The target is an HTH domain-containing protein from the Staphylococcus intermedius group.

Target sequence: MNQPYRLLSIYTDLIVGKAVNKTKLAREWEVSKRTIQRDIAHIRNFIYERCEWFELDNPIIYDNDQDSYFLNQNAKKLGHHQPAFLQLNKIQEQKIFVKFEVNIKVWKSFRQKFVSKICSRGDDFVIVSVYVTEKEALTISFEYLGQVKLLGPEAVKTRLIYEIAHLQSFYQSRTEE

Starting minibinder sequence: QSWMEDLLDFMEDWHDFFLYGNLGDEEAVDRFRRRYRDIVRRAAEANGDDFDDLEGAFDRAYRPLLAQ

Backbone model:
């Protein structure tokens, strides 16, 4: 498999929060593990050169136990180190702190349904933190039809954006013409 | 290498489109396919690599994501 294909495929998986298994890709693409390591190094350099919002020296984390690479979501401009995202398949079942911007119009309903900690309160919005699984956070985001916005963690936000793009494509491919 | 710089620009533009664009816009997706294909062809020529499916190269890179 040639390098442009490998780089694009690896980068896509990383940005959507998917684990990139070195041994599996080396086998699938019939290349050495060292070739995959070099591809990761190219993507790491791309992130450094193109993205002023990364503040960490290592924007791509390697997990020895999973033999896998992950995008370091804490490397963005809002970045805080969030080690729980290093193993994305386990993260889906763990509870994490998720921040939401809740429109004041739905705040009464929201606080009655969800145990939440107020982070700040404005005239039009309340910023809250809830302790939920990633799946629960996605469910909350859809319940209020755009009156509740998921602010972070960035890995969860990226997954939500991916799911929205997938739904958009699904409906537009059946009705577009 | 100019193809590497073009690949980096492509990766940024495509992922912005994937996240925020209309994936059902076949003309826009076809423009990305052609752009990627040109990059892959140039990289193969520069590196002496064999590449036997330039037409499908883009879809192979994104098929796992688009099939869900």
């Amino acid at each position: 498999m040639n390098q442009p294909y490998r780089l694009l495929s690896i980068y896509t998986d990383l940005i959507v929060g998917k684990a990139v298994n070195k041994t599996k890709l080396a086998r699938e693409w019939e290349v050495s593990k060292r070739t995959i390591q070099r591809d990761i190094a190219h993507i790491r350099n791309f992130i450094y050169e193109r993205c002023e919002w990364f503040e960490l020296d290592n924007p791509i984390i390697y997990d020895n136990d999973q033999d896998s690479y992950f995008l370091n979501q804490n490397a963005k401009k809002l970045g805080h180190h969030q080690p729980a995202f290093l193993q994305l398949n386990k993260i889906q079942e763990q509870k994490i702190f998720v921040k939401f911007e809740v429109n004041i119009k739905v705040w009464k309903s929201f606080r009655q349904k969800f145990v939440s900690k107020i982070c700040s309160r404005g005239d039009d919005f309340v910023i809250v933190s809830v302790y939920v699984t990633e799946k629960e956070a996605l469910t909350i985001s859809f319940e209020y039809l755009g009156q509740v916005k998921l602010l972070g963690p960035e890995a969860v936000k990226t997954r939500l954006i991916y799911e929205i793009a997938h739904l958009q494509s699904f409906y537009q491919s059946r009705t577009e013409e | 290498q100019s193809w590497m710089e073009d690949l980096l620009d492509f990766m940024e533009d495509w992922h912005d489109f994937f996240l925020y664009g209309n994936l059902g816009d076949e003309e826009a997706v076809d423009r990305f396919r052609r752009r990627y294909r040109d990059i892959v062809r140039r990289a193969a020529e520069a590196n002496g690599d064999d590449f036997d499916d330039l037409e499908g190269a883009f879809d192979r890179a994104y098929r796992p994501l688009l099939a869900q």

All structures and outcomes described here are computed predictions, plausible but unverified by measurement.

## Design 1: D49P

In the computational screen, D49P is predicted to weaken binding. The binder's loop residue Asp49 only grazes target Asn2, yet with proline the binder cannot be placed reliably. Proline may restrict a backbone shape that the loop needs. The starting design remains the current lead.

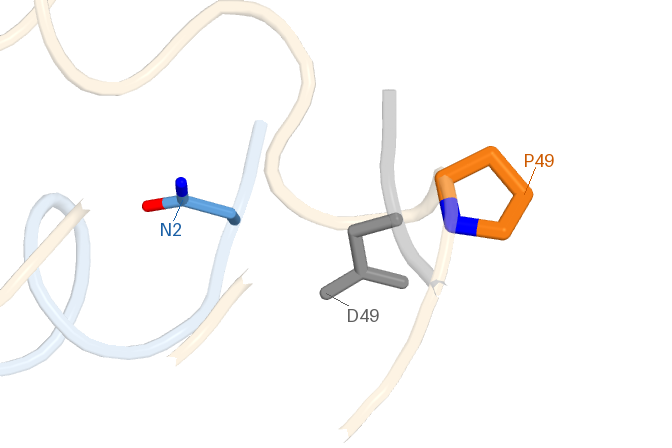
D49P beside target Asn2, with the old side chain in gray, the new one in orange and the target in blue. Here and below, any dashes link polar atoms that lie close in one sampled model; a bond that most other predictions lack is treated as absent in the text.

## Design 2: L7F/L19K/Y36W

Making L7F/L19K/Y36W lowers predicted binding. In the current lead, binder Leu7 and Tyr36 both rest against target Pro4, while binder Leu19 has no stable partner. The variant yields no dependable complex. Larger rings may crowd the surface around Pro4, but no single change can be blamed, and none is kept.

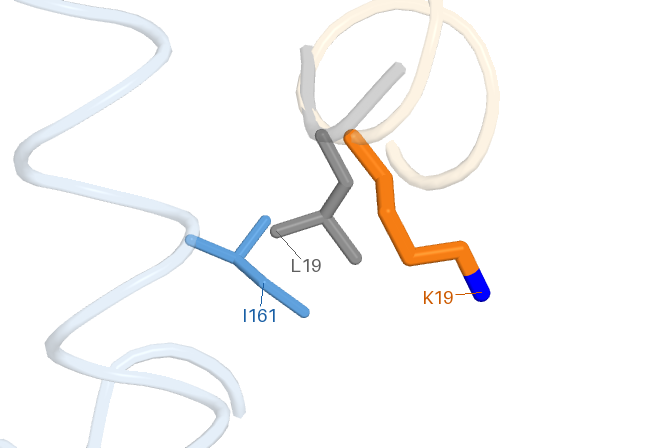
L19K with target Ile161.

## Design 3: Y36F

With Y36F, the binder is expected to hold the target more tightly. On binder helix 2, phenylalanine retains the contacts with target Pro4 and Leu8 but gives up a hydrogen bond to the backbone of target Tyr5. The binder shifts, and its Tyr62 leaves target Leu8 and Thr12. This largely nonpolar patch may prefer a ring with no hydroxyl to bury. The design becomes the current lead.

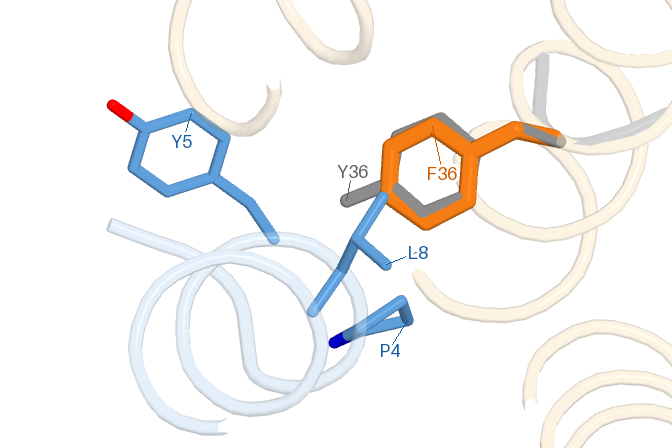
Y36F among target Pro4, Tyr5 and Leu8.

## Design 4: H15L

The computed change in binding for H15L is negligible. On binder helix 1, His15 touches target Tyr11 and Ile15, whereas leucine reaches only Tyr11. New contacts from binder Phe36 and Ala57 to target Tyr5 may offset the loss. The current lead stands.

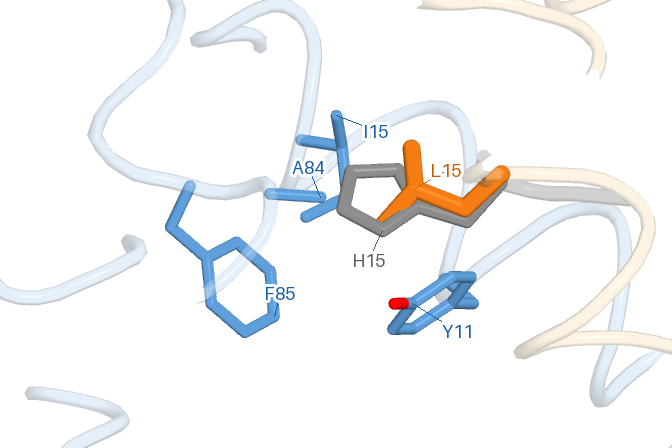
H15L with target Tyr11, Ile15, Ala84 and Phe85.

## Design 5: A61I

As far as predicted binding goes, A61I is highly beneficial. Ala61, on binder helix 3, meets target Tyr5 and Leu8, and isoleucine extends that reach to Ser9 and Thr12. The binder resettles so that its Trp14 lies against target Leu8 and hydrogen-bonds to Thr12. The larger, branched side chain probably fills space that alanine leaves empty. This design becomes the current lead.

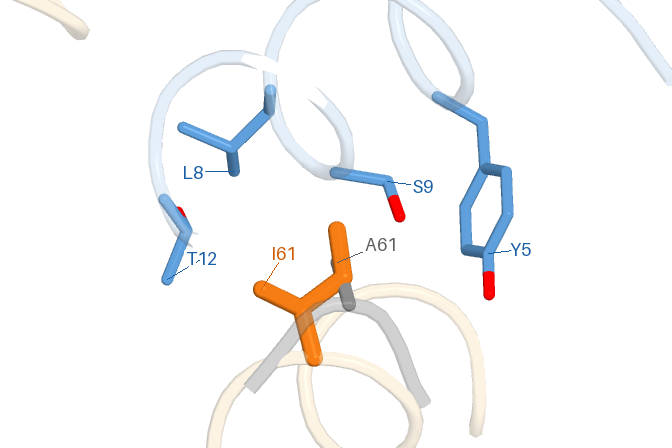
A61I among target Tyr5, Leu8, Ser9 and Thr12.

## Design 6: L19M

The screen predicts that L19M leaves binding about the same. Leu19, near the end of binder helix 1, has no lasting contact, and methionine merely brushes target Ala84, apparently too lightly to matter. The current lead is unchanged.

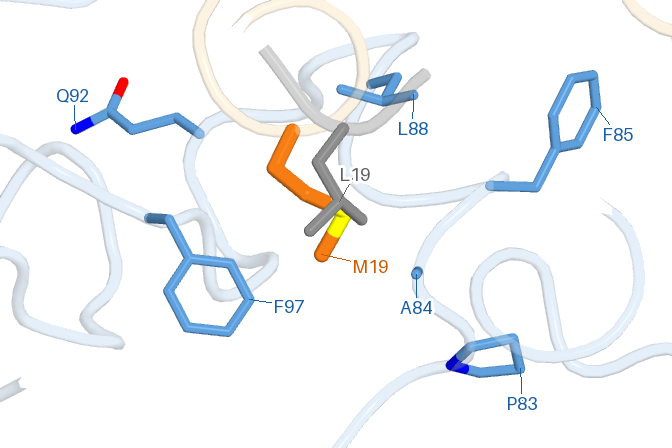
L19M near target Pro83, Ala84 and Phe85.

## Design 7: L19G

When L19G is made, modelled binding stays put. Neither leucine nor glycine engages the target steadily, which may explain why the side chain is dispensable here. Binder His15 loses target Ile15 at no evident cost. The change is not retained.

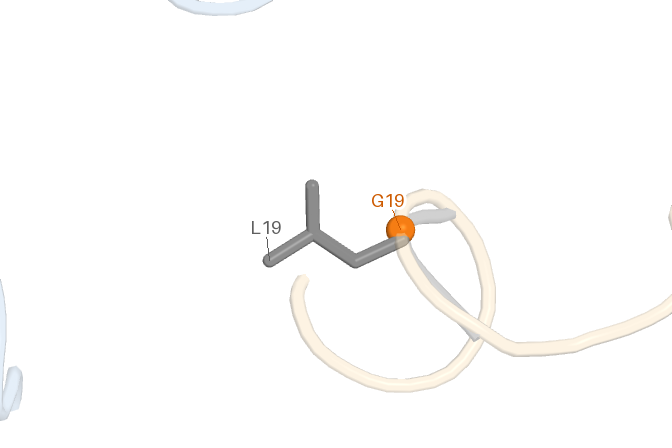
L19G, with no target residue close enough to be drawn.

## Design 8: L8W/M11W/R60Q

With L8W/M11W/R60Q, the binder is expected to bind far less tightly. On binder helix 1, Trp8 keeps leucine's contact with target Phe46, while Trp11 adds target Leu7, Leu8 and Ile43 to methionine's partners, Tyr11 and Phe46. Binder Gln60 hydrogen-bonds to target Tyr5, which arginine lay against. However, binder Trp14 loses target Leu8 and Thr12, suggesting that the added bulk displaces more useful contacts. The changes are dropped.

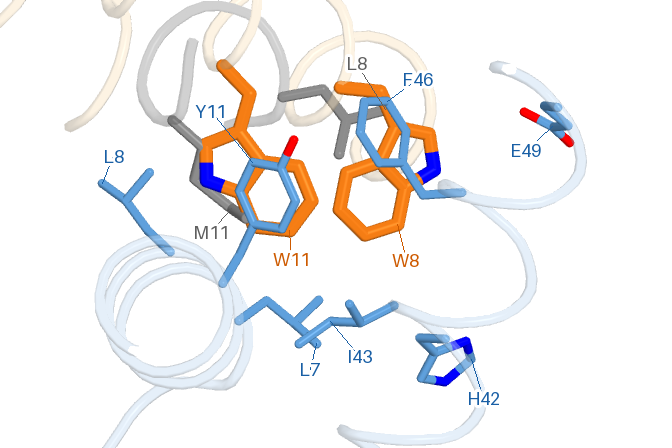
M11W and L8W with target Leu7, Leu8, Tyr11, Ile43 and Phe46.

## Design 9: R35K

For R35K, the predicted effect on binding is essentially nil. This position on binder helix 2 stays positively charged and has no persistent target contact with either residue. Binder Leu8 gains a contact with target Arg50 without apparent benefit, and the current lead stands.

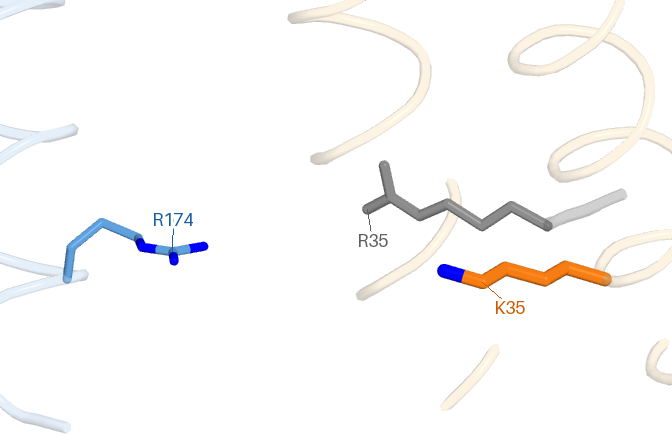
R35K with target Arg174.

## Design 10: D13Y/L19F/R60M

In terms of modelled binding, D13Y/L19F/R60M is severely detrimental. Binder position 13 remains unengaged, Phe19 finds target Pro83 and Phe85, and binder Met60 loses arginine's contact with target Tyr5. As the binder moves, its Asp9 loses a salt bridge to target Arg50, and its Trp14 loses the hydrogen bond to target Thr12. The new contacts may draw helix 1 out of position, though the changes are not tested separately. None is kept.

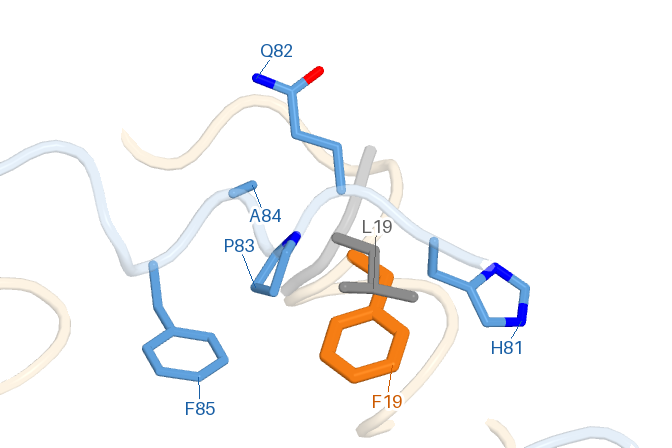
L19F beside target Pro83, Ala84 and Phe85.

## Design 11: M4F/F18V/V40T

In the screen, M4F/F18V/V40T is predicted to leave binding much as it is. Binder position 4 trades target Leu7 for His42, and the smaller Val18 keeps target Ile15 but not Val16. Binder Thr40 stays against target Pro4 without valine's backbone hydrogen bond to target Asn2. These effects may be small or may cancel, and the current lead remains.

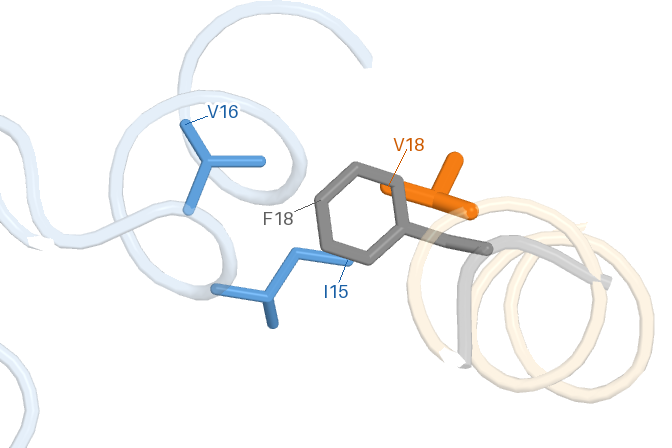
F18V beside target Ile15 and Val16.

## Design 12: Y20F

Making Y20F leaves predicted binding level. Tyr20, on binder helix 1, has no regular partner, and phenylalanine only skims target Trp53 and Lys99. The hydroxyl therefore seems to matter little. The change is not carried forward.

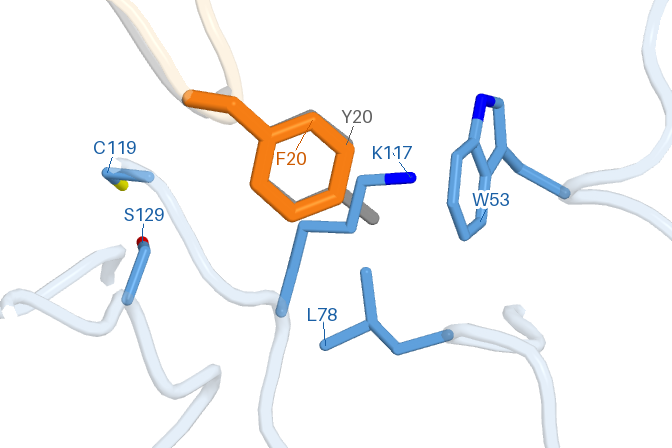
Y20F with nearby target residues, including Trp53 and Leu78.

## Design 13: A57L

With A57L, the binder is expected to bind much as before. On binder helix 3, leucine turns alanine's glancing contact with target Tyr5 into a firm one. Meanwhile, binder Phe51 loses target Met1 and Asn2, and binder Val40 moves from target Pro4 to Asn2, so gains and losses may balance. The current lead stands.

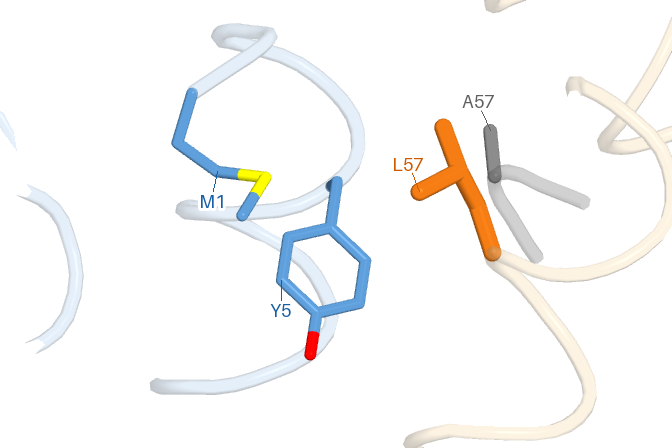
A57L beside target Met1 and Tyr5.

## Design 14: E5D/M11F/D13E

The computed change in binding for E5D/M11F/D13E is a large decrease. On binder helix 1, the shorter Asp5 loses the salt bridge to target Arg50, while position 13 stays unengaged. Binder Phe11 keeps target Phe46 but exchanges Tyr11 for Leu7 and Leu8, and binder Tyr62 replaces Trp14 at target Leu8 and Thr12. A rigid ring at position 11 is a plausible but unisolated cause. The changes are discarded.

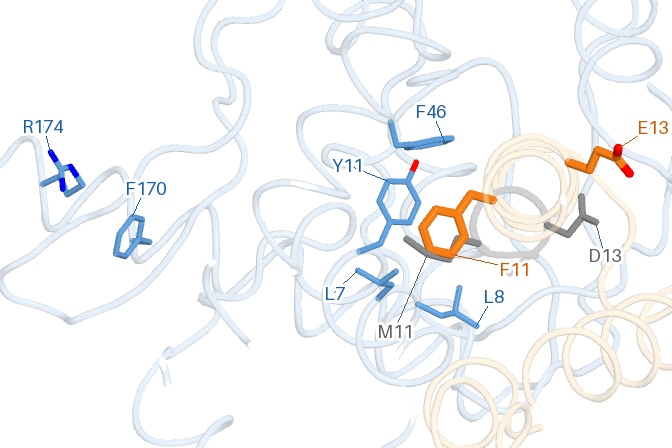
M11F and D13E with target Leu7, Leu8, Tyr11, Phe46 and Arg174.

## Design 15: F18V/L19M/N22D

Where predicted binding is concerned, F18V/L19M/N22D is beneficial. Binder Val18 keeps target Ile15 and releases Val16, and Asp22, in a binder loop, comes just within reach of target Lys99. Unlike the unengaged leucine, binder Met19 nestles against target Ile15, Glu154 and Ala155, forming backbone-to-backbone hydrogen bonds with the latter two. Because L19M alone is neutral, the gain appears to depend on its companions, perhaps because the smaller Val18 lets the helix end approach. This design becomes the current lead.

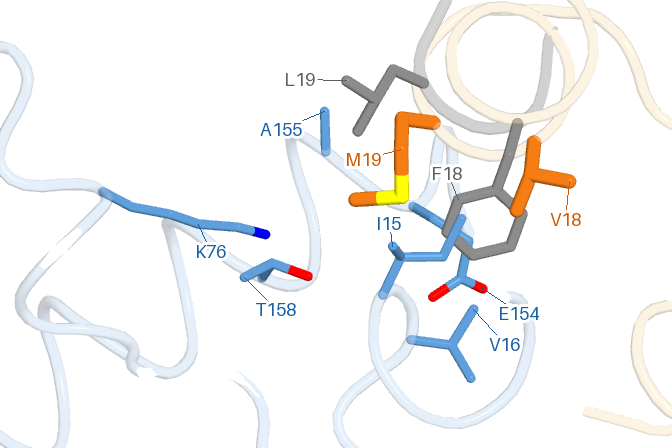
L19M and F18V with target Ile15, Val16, Glu154 and Ala155.

## Design 16: E5K

The screen predicts no appreciable change in binding from E5K. Reversing the charge removes the salt bridge from binder Glu5 to target Arg50. Binder Asp9 and Glu12 also pair with that arginine in the current lead, which may make Glu5 redundant. The change is not kept.

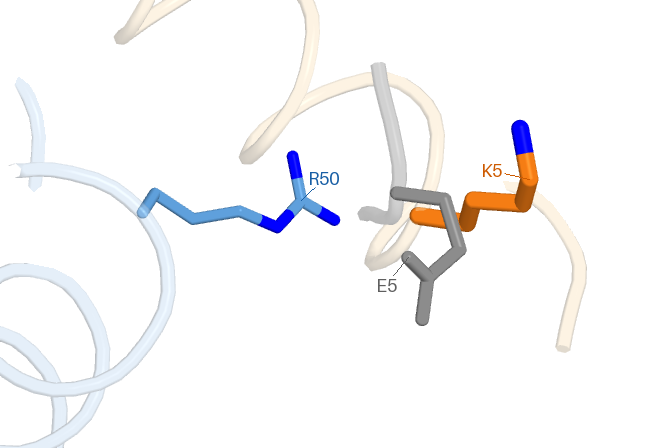
E5K beside target Arg50.

## Design 17: F51Y

When F51Y is introduced, modelled binding holds steady. The binder's loop residue Phe51 lies against target Met1, Asn2 and Tyr5, whereas the more polar tyrosine makes no consistent contact. The contacts do not explain why this loss costs nothing. The current lead remains.

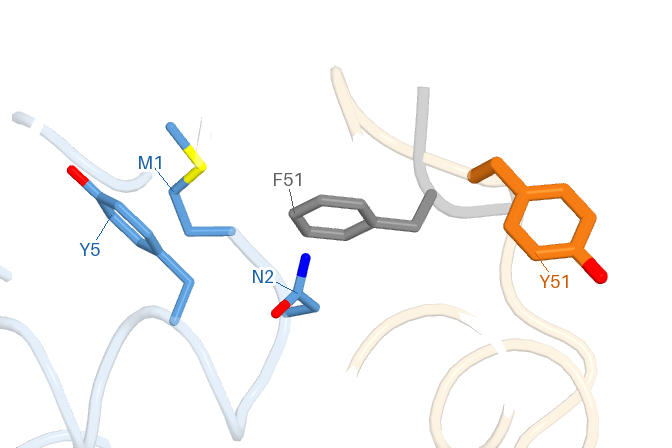
F51Y with target Met1, Asn2 and Tyr5.

## Design 18: L8Q/V18H/A44N

With L8Q/V18H/A44N, the binder is expected to bind less tightly. Binder Gln8 keeps target Phe46 and hydrogen-bonds to Arg50, binder His18 adds target Val16, and binder Asn44 hydrogen-bonds to target Asn2, which alanine only grazed. However, binder Met19 loses target Ile15, and binder Glu5 and Val40 lose their bonds to target Arg50 and Asn2, respectively. The new polar groups may simply displace existing interactions while being costly to remove from water. The changes are not retained.

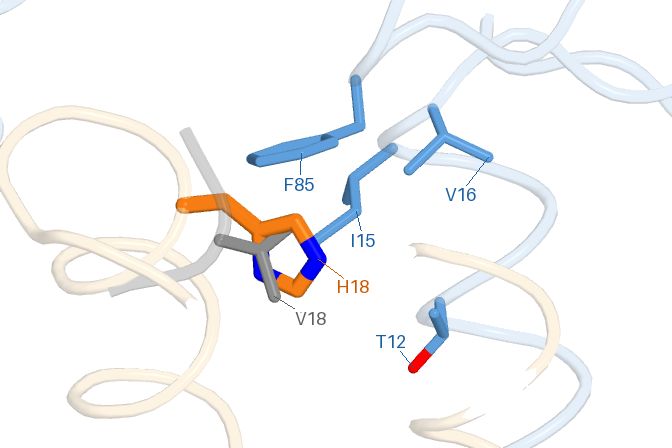
V18H with target Thr12, Ile15, Val16 and Phe85.

## Final design

The best design overall is design 15, which carries F18V/L19M/N22D/Y36F/A61I. It is predicted to bind far better than the start, and its interface is modelled with confidence.

Final sequence: QSWMEDLLDFMEDWHDFVMYGDLGDEEAVDRFRRRFRDIVRRAAEANGDDFDDLEGAFDRIYRPLLAQ

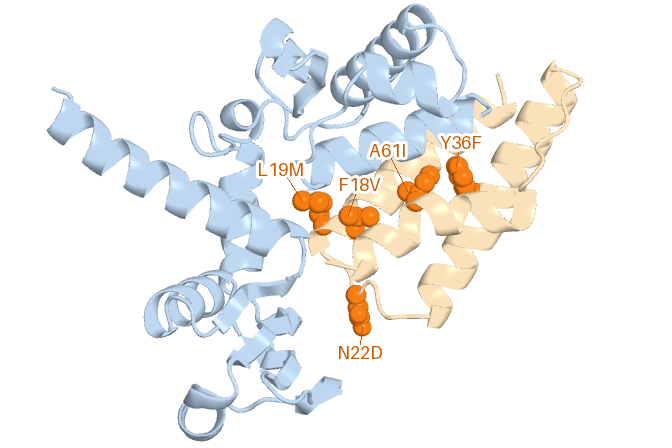
The final complex, with the target in pale blue, the binder in pale orange and the side chains that differ from the start as orange spheres.

## What the target wants from a binder

The predictions favor nonpolar cover along the target helix that runs through Pro4, Tyr5, Leu8 and Thr12. The clearest preferences are for isoleucine over alanine at binder position 61 and phenylalanine over tyrosine at 36. Binder Trp14 also appears central: its hydrogen bond to target Thr12 arrives with the largest gain and disappears in every large loss, although position 14 is never varied.

Along binder helix 1, the favored design has a flexible Met11 against target Tyr11 and Phe46, and acidic residues at 9 and 12 facing target Arg50. Binder Val18, Met19 and Asp22 are favored as a set, with Met19 reaching target Glu154 and Ala155. Binder positions 5, 15, 20, 35, 51 and 57 tolerate the single changes tested without benefit.

The predictions disfavor proline at binder position 49. They also disfavor combinations that put bulky aromatics at 7, 8, 11 or 19, or polar residues at 8, 18 and 44, though individual responsibility is unresolved. Extra contacts do not by themselves improve predicted binding, particularly when they come at the expense of binder Trp14.